Biochemist: The target is a cullin neddylation domain-containing protein from Kingdonia uniflora.

Target sequence: MDFFEFNSKFTHTRTELKTPLLLTEEERWDKKTRIFEFINQNKTSEIDAMIIKVMKNHKVLAHQQLAKCVIELSKTFQPDEETIKKRIESLIEHRYMRRDELNDRKYWYVP

Starting nanobody: DVQLQASGGGSVQAGGSLRLSCVASQNISSFLFMGWYRQVPGSQRERVALISDGITVYAGSVEGRFTISRDNAKNSIYLQMNNLKPEDSAVYYCRAEDDDGYWGQGTQVTVSS

In silico complex, binder last:
């Protein structure tokens, strides 16, 4: 029954901003470990890794350029456009990349 | 207009080696990727190997036997083909991609048993 202390510390103590709001250091480490395990087990993890590699190499790409690379450079998995779009949206949400200010179908790598 | 000139095909006995070359008419560092496809009559072109800045991918049937490489100074990519099998016989096409796709005219590879 340790969750009540977690909430109390968020409201009264301004700890380091390394916490995503209400998580302790141990919970953050455990969350990172579980996220890593999901990435290794998730069949979408290859798509995410390829998007990141391509974006890191090119820095800025239009959607069609990025999708073309992901489709053609994938080993055995040939993702469709809808799947690629969902993974791009997820990577933008998690701040691995961002949309261009003037053209929302153009993406920038976020280091 | 991008022109791709493929060469290096020929006839070889099974187990032999060949090296394909593809020279582009412009700086290849600007392409999203380049690579090799192959086609036998009556089939669609199939991916053999692609290269994009530190990323390489191979068809499963050639992995471990074929190696793609690029030389930006010569505007060229290469395909080193080792331990060739009769199933590798095909016309091999060089591809380069930016916003459009470009293809070379192809070079025939024939592997006899």
């Amino acid at each position: 029954m340790d969750f009540f202390e977690f909430n109390s510390k968020f409201t009264h103590t301004r700890t380091e901003l390394k916490t995503p709001l209400l998580l302790t250091e141990e919970e953050r480490w455990d969350k990172k470990t579980r996220i890593f395990e999901f990435i290794n087990q998730n069949k979408t993890s290859e798509i995410d890794a390829m998007i990141i590699k391509v974006m890191k190499n090119h820095k800025v790409l239009a959607h069609q350029q990025l999708a073309k690379c992901v489709i053609e450079l994938s080993k055995t998995f040939q993702p469709d456009e809808e799947t690629i779009k969902k993974r791009i949206e997820s990577l933008i949400e998690h701040r691995y990349m961002r949309r261009d200010e003037l053209n929302d179908r153009k993406y920038w790598y976020v280091p | 207009d991008v022109q791709l000139q493929a060469s290096g095909g020929g006839s070889v006995q099974a187990g032999g080696s060949l090296r394909l070359s593809c020279v582009a008419s412009q700086n290849i560092s600007s392409f999203l990727f380049m690579g090799w496809y192959r086609q036998v009559p009556g089939s669609q072109r199939e991916r053999v190997a692609l290269i994009s800045d530190g990323i390489t991918v191979y068809a499963g049937s050639v992995e471990g036997r074929f190696t793609i490489s690029r030389d930006n100074a010569k505007n060229s990519i290469y395909l080193q083909m080792n331990n060739l099998k009769p199933e590798d016989s095909a016309v091999y096409y060089c591809r380069a991609e930016d916003d459009d796709g470009y293809w070379g005219q192809g070079t025939q590879v024939t592997v006899s048993s």

Structural biologist: Every structure and binding effect we discuss is predicted by computation, not measured.

Biochemist: Numbering sequentially along each chain, the binder's I55 in CDR2 rests against the target's M50, K53 and L73. Verdict on I55->L?

Structural biologist: Detrimental, by prediction. Leucine keeps only K53, and the binder's F33 loses touch with the target's K68. The two side chains are similarly hydrophobic, so shape probably matters here. The starting design remains the incumbent.

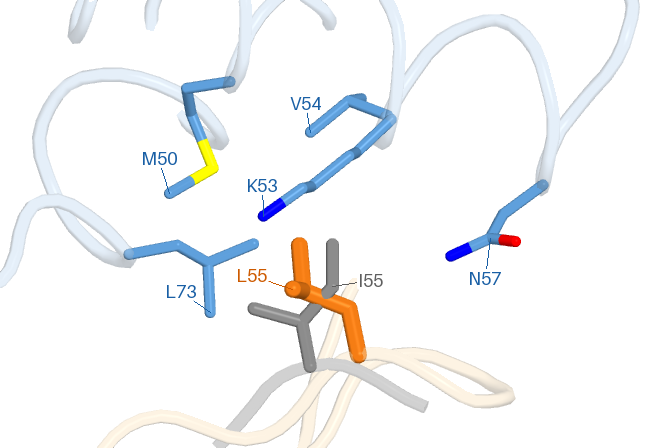
I55->L, with the old side chain in gray, the new one in orange, and target residues M50, K53, V54, N57 and L73 in blue. Here and below, any dashes link polar atoms that lie close in one sampled model; the text counts only contacts that most of the models share.

Biochemist: S52, also in CDR2, touches the target's L73. If we make S52->Y, do we lose affinity?

Structural biologist: Yes, predicted affinity falls sharply. The variant has no reliable bound arrangement, so I can only suspect that the ring is too large for serine's space.

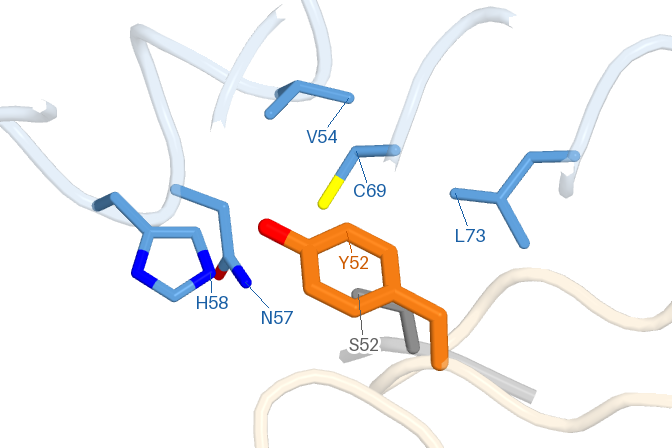
S52->Y beside target residues V54, N57, H58, C69 and L73.

Biochemist: Back to the binder's I55, against the target's M50, K53 and L73. Is I55->G something I'd regret ordering, binding-wise?

Structural biologist: Probably; modelled binding gets much worse. The nanobody cannot be placed with any certainty. Glycine removes the side chain, presumably leaving that greasy patch uncovered and the loop more flexible.

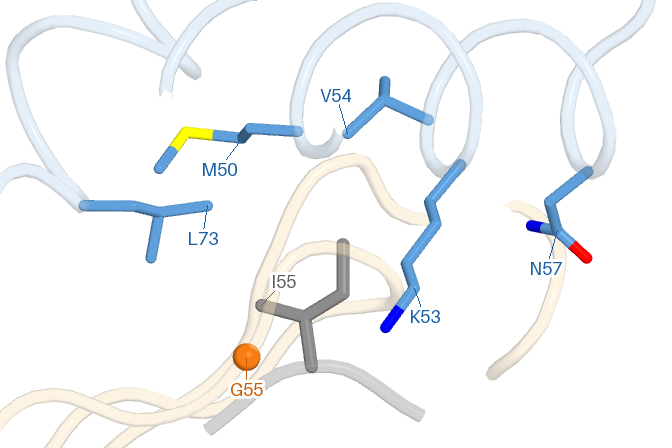
I55->G with target residues M50, K53, V54, N57 and L73.

Biochemist: S52->D puts a charge where the binder's serine meets the target's L73. Verdict?

Structural biologist: Strongly detrimental in the prediction, with no dependable complex to inspect. Burying a carboxylate beside a leucine would mean stripping away its water, which may be the cost here.

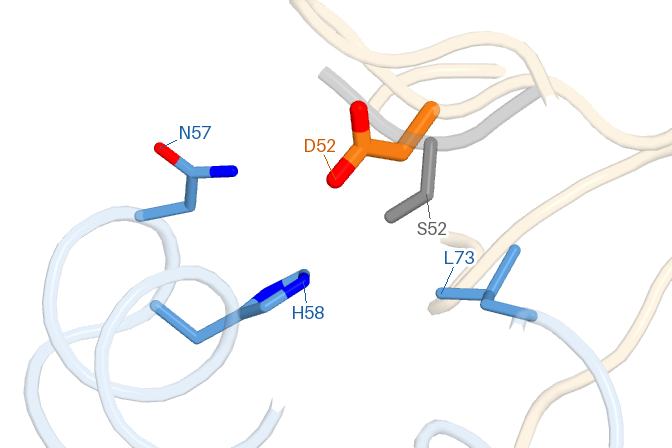
S52->D, overlaid on the earlier design's pose, with target residues N57, H58 and L73.

Biochemist: In CDR3, D99 hydrogen-bonds to the target's Q65 and, through its backbone, to K68. If we make D99->Y, do we lose affinity?

Structural biologist: Yes, computed affinity drops steeply, and the binding geometry becomes uncertain. A small acidic residue may suit this polar, positively charged spot better than a bulky ring.

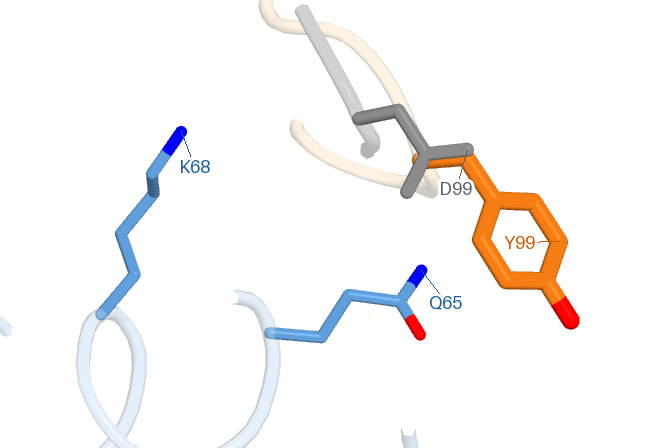
D99->Y near target residues Q65 and K68.

Biochemist: L50 in CDR2 lies against the target's E72 and L73. Would I regret ordering L50->I?

Structural biologist: No, it improves predicted binding. Isoleucine touches the same residues, so the contacts don't explain the gain. Branching closer to the backbone may fit more snugly or steady the strand. This variant becomes the incumbent, and I50 carries forward.

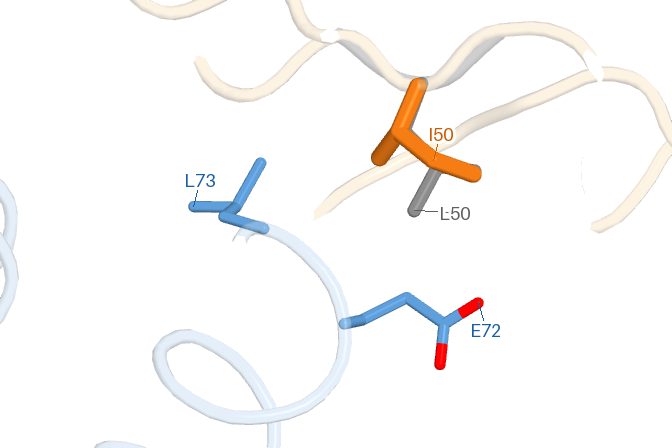
L50->I, with the old binder overlaid on the new pose, beside target residues E72 and L73.

Biochemist: The binder's D99 still bonds to the target's Q65 and K68. Verdict on D99->N?

Structural biologist: Detrimental, as modelled. The backbone bond to K68 survives, but the bond to Q65 goes. Asparagine is nearly the same size, which suggests that aspartate's charge or its ability to accept hydrogen bonds matters.

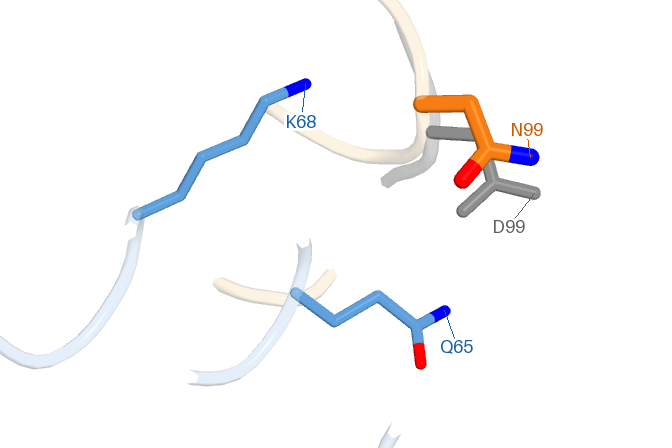
D99->N with target residues Q65 and K68.

Biochemist: R95 in CDR3 forms a salt bridge with the target's E72. If we make R95->V, do we lose affinity?

Structural biologist: Yes, a large loss is predicted, and no convincing bound structure emerges. Valine is short and uncharged, so it likely leaves E72 in the interface without a positive partner.

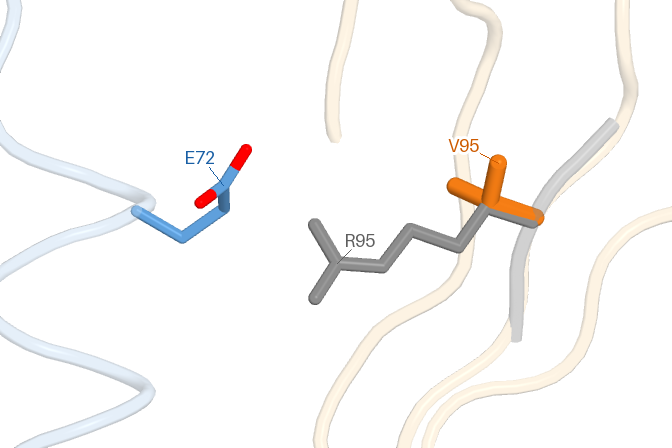
R95->V, superimposed on the earlier design's pose, with target residue E72.

Biochemist: Would I regret D99->P, at the binder aspartate that bonds to the target's Q65 and K68?

Structural biologist: Probably; binding is expected to get much worse. Proline keeps the backbone bond to K68 but loses Q65. K68 also loses its packing with the binder's F33 and its bond to the binder's D98 backbone. Beyond removing the charge, proline's rigid ring may distort the loop.

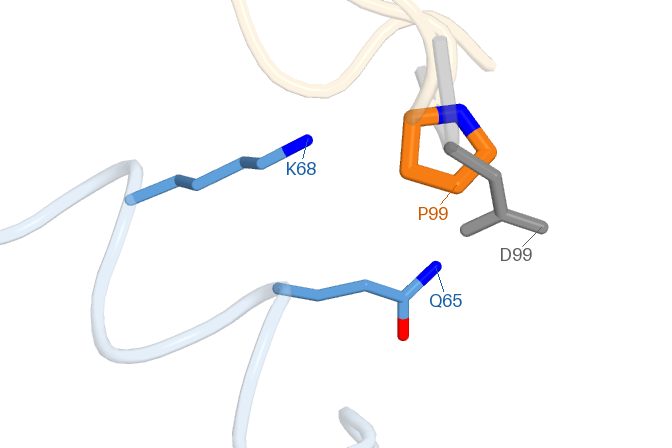
D99->P alongside target residues Q65 and K68.

Biochemist: In the incumbent, F33 of CDR1 sits against the target's K68, C69 and E72. Verdict on F33->Y?

Structural biologist: Strongly detrimental, by prediction, with no trustworthy placement of the binder. Tyrosine adds only a hydroxyl, so I infer that the ring's tip has no room for one, or no partner to bond with it.

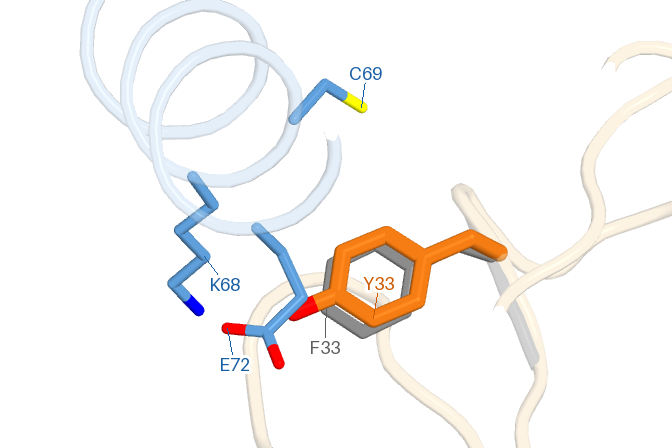
F33->Y, overlaid on the earlier design's pose, with target residues K68, C69 and E72.

Biochemist: D53 in CDR2 leans on the target's N57. If we make D53->Q, do we lose affinity?

Structural biologist: No, we gain a great deal in the prediction. Glutamine keeps N57 and also reaches the target's H58. Its extra length may help, as may shedding a charge that is costly to bury. The new incumbent carries L50->I/D53->Q.

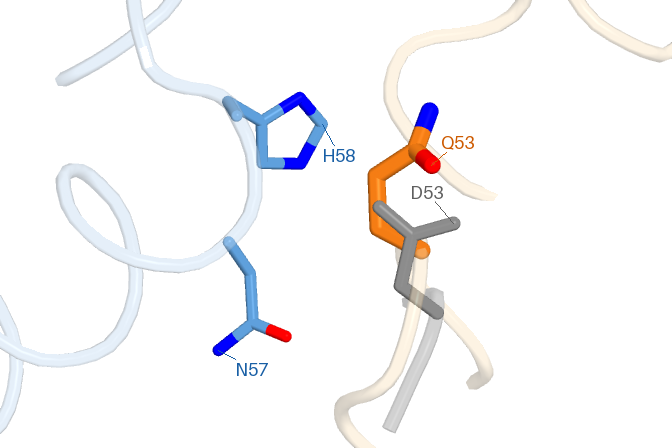
D53->Q beside target residues N57 and H58.

Biochemist: R95->Y puts an aromatic ring where the binder's arginine pairs with the target's E72. Is it something I'd regret ordering?

Structural biologist: Probably; computed binding is far weaker, and the complex is too uncertain to read contacts from. Neither valine nor tyrosine stands in for arginine, which points to a need for positive charge at that reach.

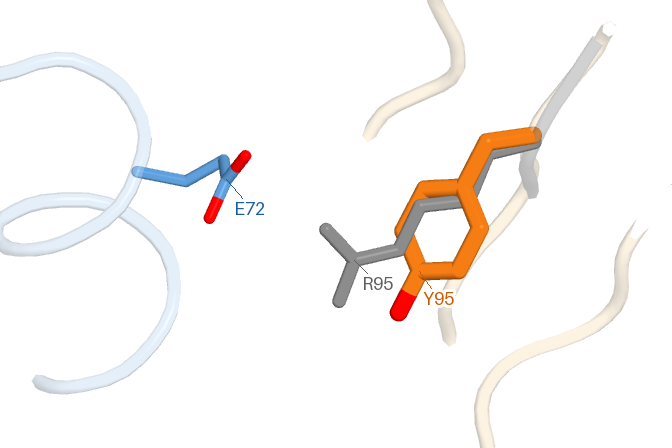
R95->Y, superimposed on the earlier design's pose, with target residue E72.

Biochemist: The binder's I55 now contacts the target's K53, V54, N57 and L73. Verdict on I55->F?

Structural biologist: Strongly detrimental, as modelled. Phenylalanine trades N57 for the target's M50 and keeps the rest. The binder's Q53 gains a backbone hydrogen bond to N57, but its S52 loses one that the incumbent makes to the target's H58. The larger ring probably nudges CDR2 out of position.

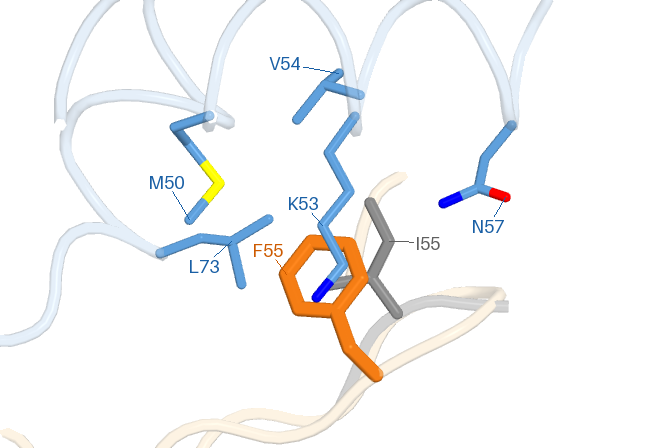
I55->F among target residues M50, K53, V54, N57 and L73.

Biochemist: The binder's Y58, in CDR2, only grazes the target's K75. If we make Y58->H, do we lose affinity?

Structural biologist: No, predicted affinity is about the same. Histidine also just brushes K75, so this side chain seems to contribute little. With no clear gain, the incumbent keeps tyrosine.

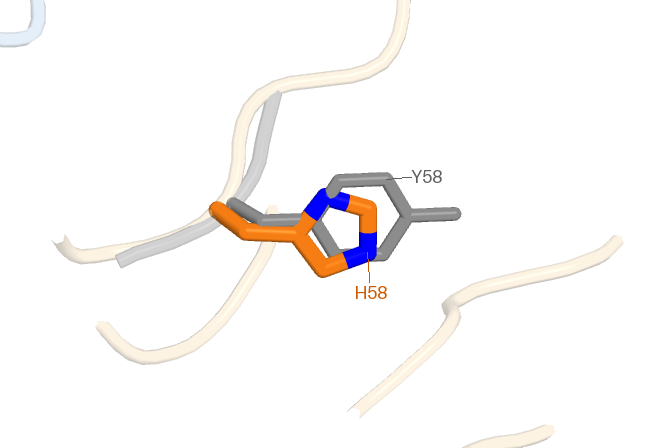
Y58->H, with no target residue near enough to be drawn.

Biochemist: The binder's S52 touches the target's L73 and hydrogen-bonds to its H58. Would I regret ordering S52->L?

Structural biologist: Probably; modelled binding gets much worse. Leucine contacts the target's H58, C69 and L73, but the hydrogen bond is gone, and the binder's F33 comes away from the target's K68. Together with tyrosine and aspartate, this suggests a tight space suited to a small, neutral, polar residue.

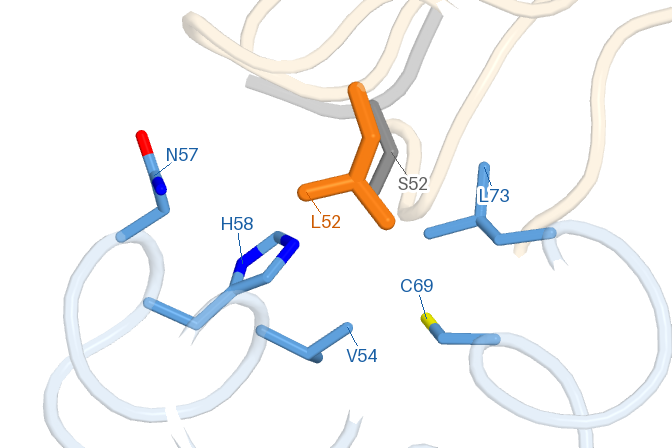
S52->L with target residues V54, N57, H58, C69 and L73.

Biochemist: With Q53 in the binder, its F33 rests on the target's K68 and E72. Verdict on F33->Y in this background?

Structural biologist: Strongly detrimental again in the prediction, and again without a credible bound arrangement. The change in CDR2 apparently does nothing to accommodate the hydroxyl.

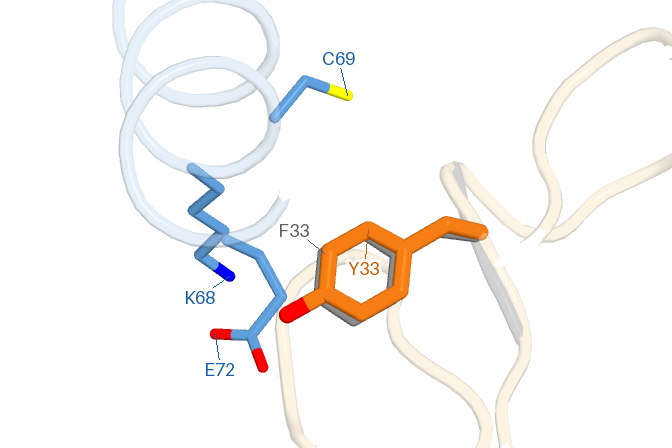
F33->Y, placed on the earlier design's pose, beside target residues K68, C69 and E72.

Biochemist: The binder's Q53 lies against the target's N57 and H58. If we make Q53->L, do we lose affinity?

Structural biologist: No, computed affinity is roughly kept. Leucine touches the same residues, so glutamine's advantage over aspartate probably comes from neutral bulk and not from its amide. The incumbent retains Q53.

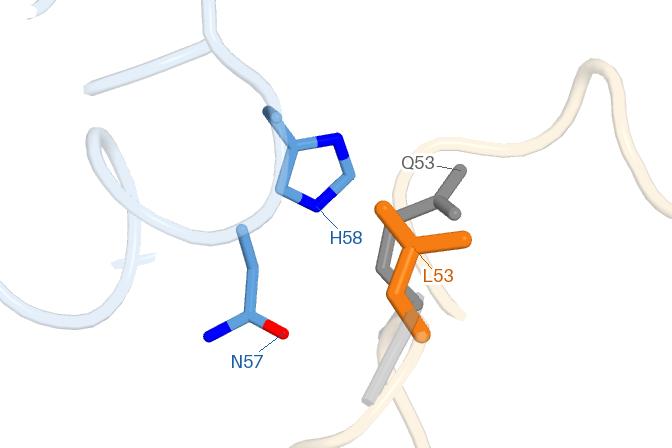
Q53->L next to target residues N57 and H58.

Biochemist: I55->S puts a small polar residue where the binder meets the target's K53, V54, N57 and L73. Would I regret ordering it?

Structural biologist: Probably; predicted binding is much poorer. Serine reaches only L73, although the binder's Q53 gains a backbone hydrogen bond to N57. Taken with glycine, leucine and phenylalanine, it suggests that this patch selects for both isoleucine's size and its shape.

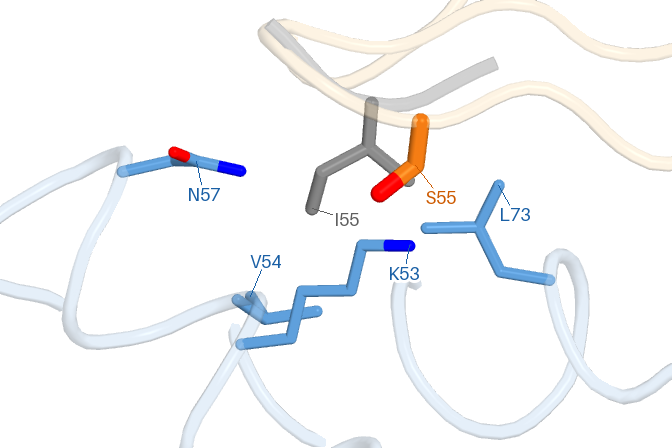
I55->S with target residues K53, V54, N57 and L73.

Biochemist: Which design comes out best overall?

Structural biologist: The one carrying L50->I/D53->Q. It is predicted to bind far better than the starting nanobody, and its interface is modelled with confidence.

Final sequence: DVQLQASGGGSVQAGGSLRLSCVASQNISSFLFMGWYRQVPGSQRERVAIISQGITVYAGSVEGRFTISRDNAKNSIYLQMNNLKPEDSAVYYCRAEDDDGYWGQGTQVTVSS

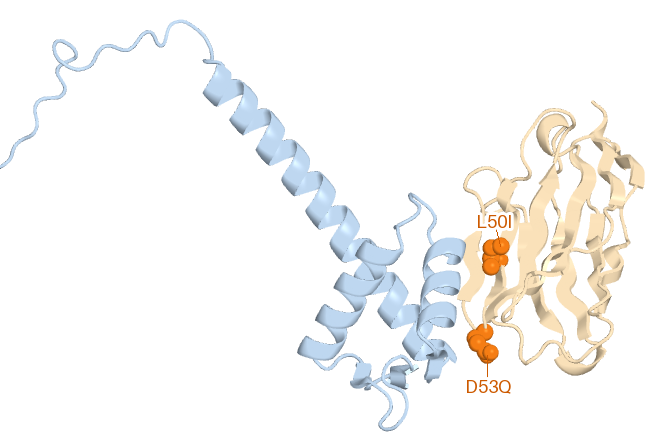
The whole final complex, with the target in pale blue, the binder in pale orange, and the substituted side chains I50 and Q53 as orange spheres.

Biochemist: So what does this target want from a binder?

Structural biologist: The predictions favor close packing on its helices, with partners for their charged residues. The target's E72 takes a salt bridge from the binder's R95 and a hydrogen bond from framework Y37, while the binder's F33 lies across E72 and K68. That lysine pairs with E97 of CDR3 and bonds to the loop's backbone at D98 and D99. Aspartate is the preferred residue among those tried at 99, though its bond to the target's Q65 is absent from the final model, so charge or loop shape may matter more.

The target's L73 gathers I50, S52, I55 and V57 of CDR2 around it. Here the predictions favor isoleucine at 50 and 55, a small serine at 52, and a neutral residue at 53, glutamine or leucine, that reaches the target's H58.

Elsewhere, framework R47 bonds to the target's backbone at E72 and S74, framework E63 pairs with its K75, and L32 of CDR1 covers its Q65 and C69. No substitution tests those binder residues, or Y37, V57 and E97, so their importance is inferred from contacts alone.

Biochemist: And what should I avoid?

Structural biologist: In the binder, the predictions disfavor bulk or negative charge at 52, a hydroxyl on the ring at 33, losing the positive charge at 95, and replacing the acid at 99. At 55, they argue against anything tried that is smaller, larger or differently branched than isoleucine.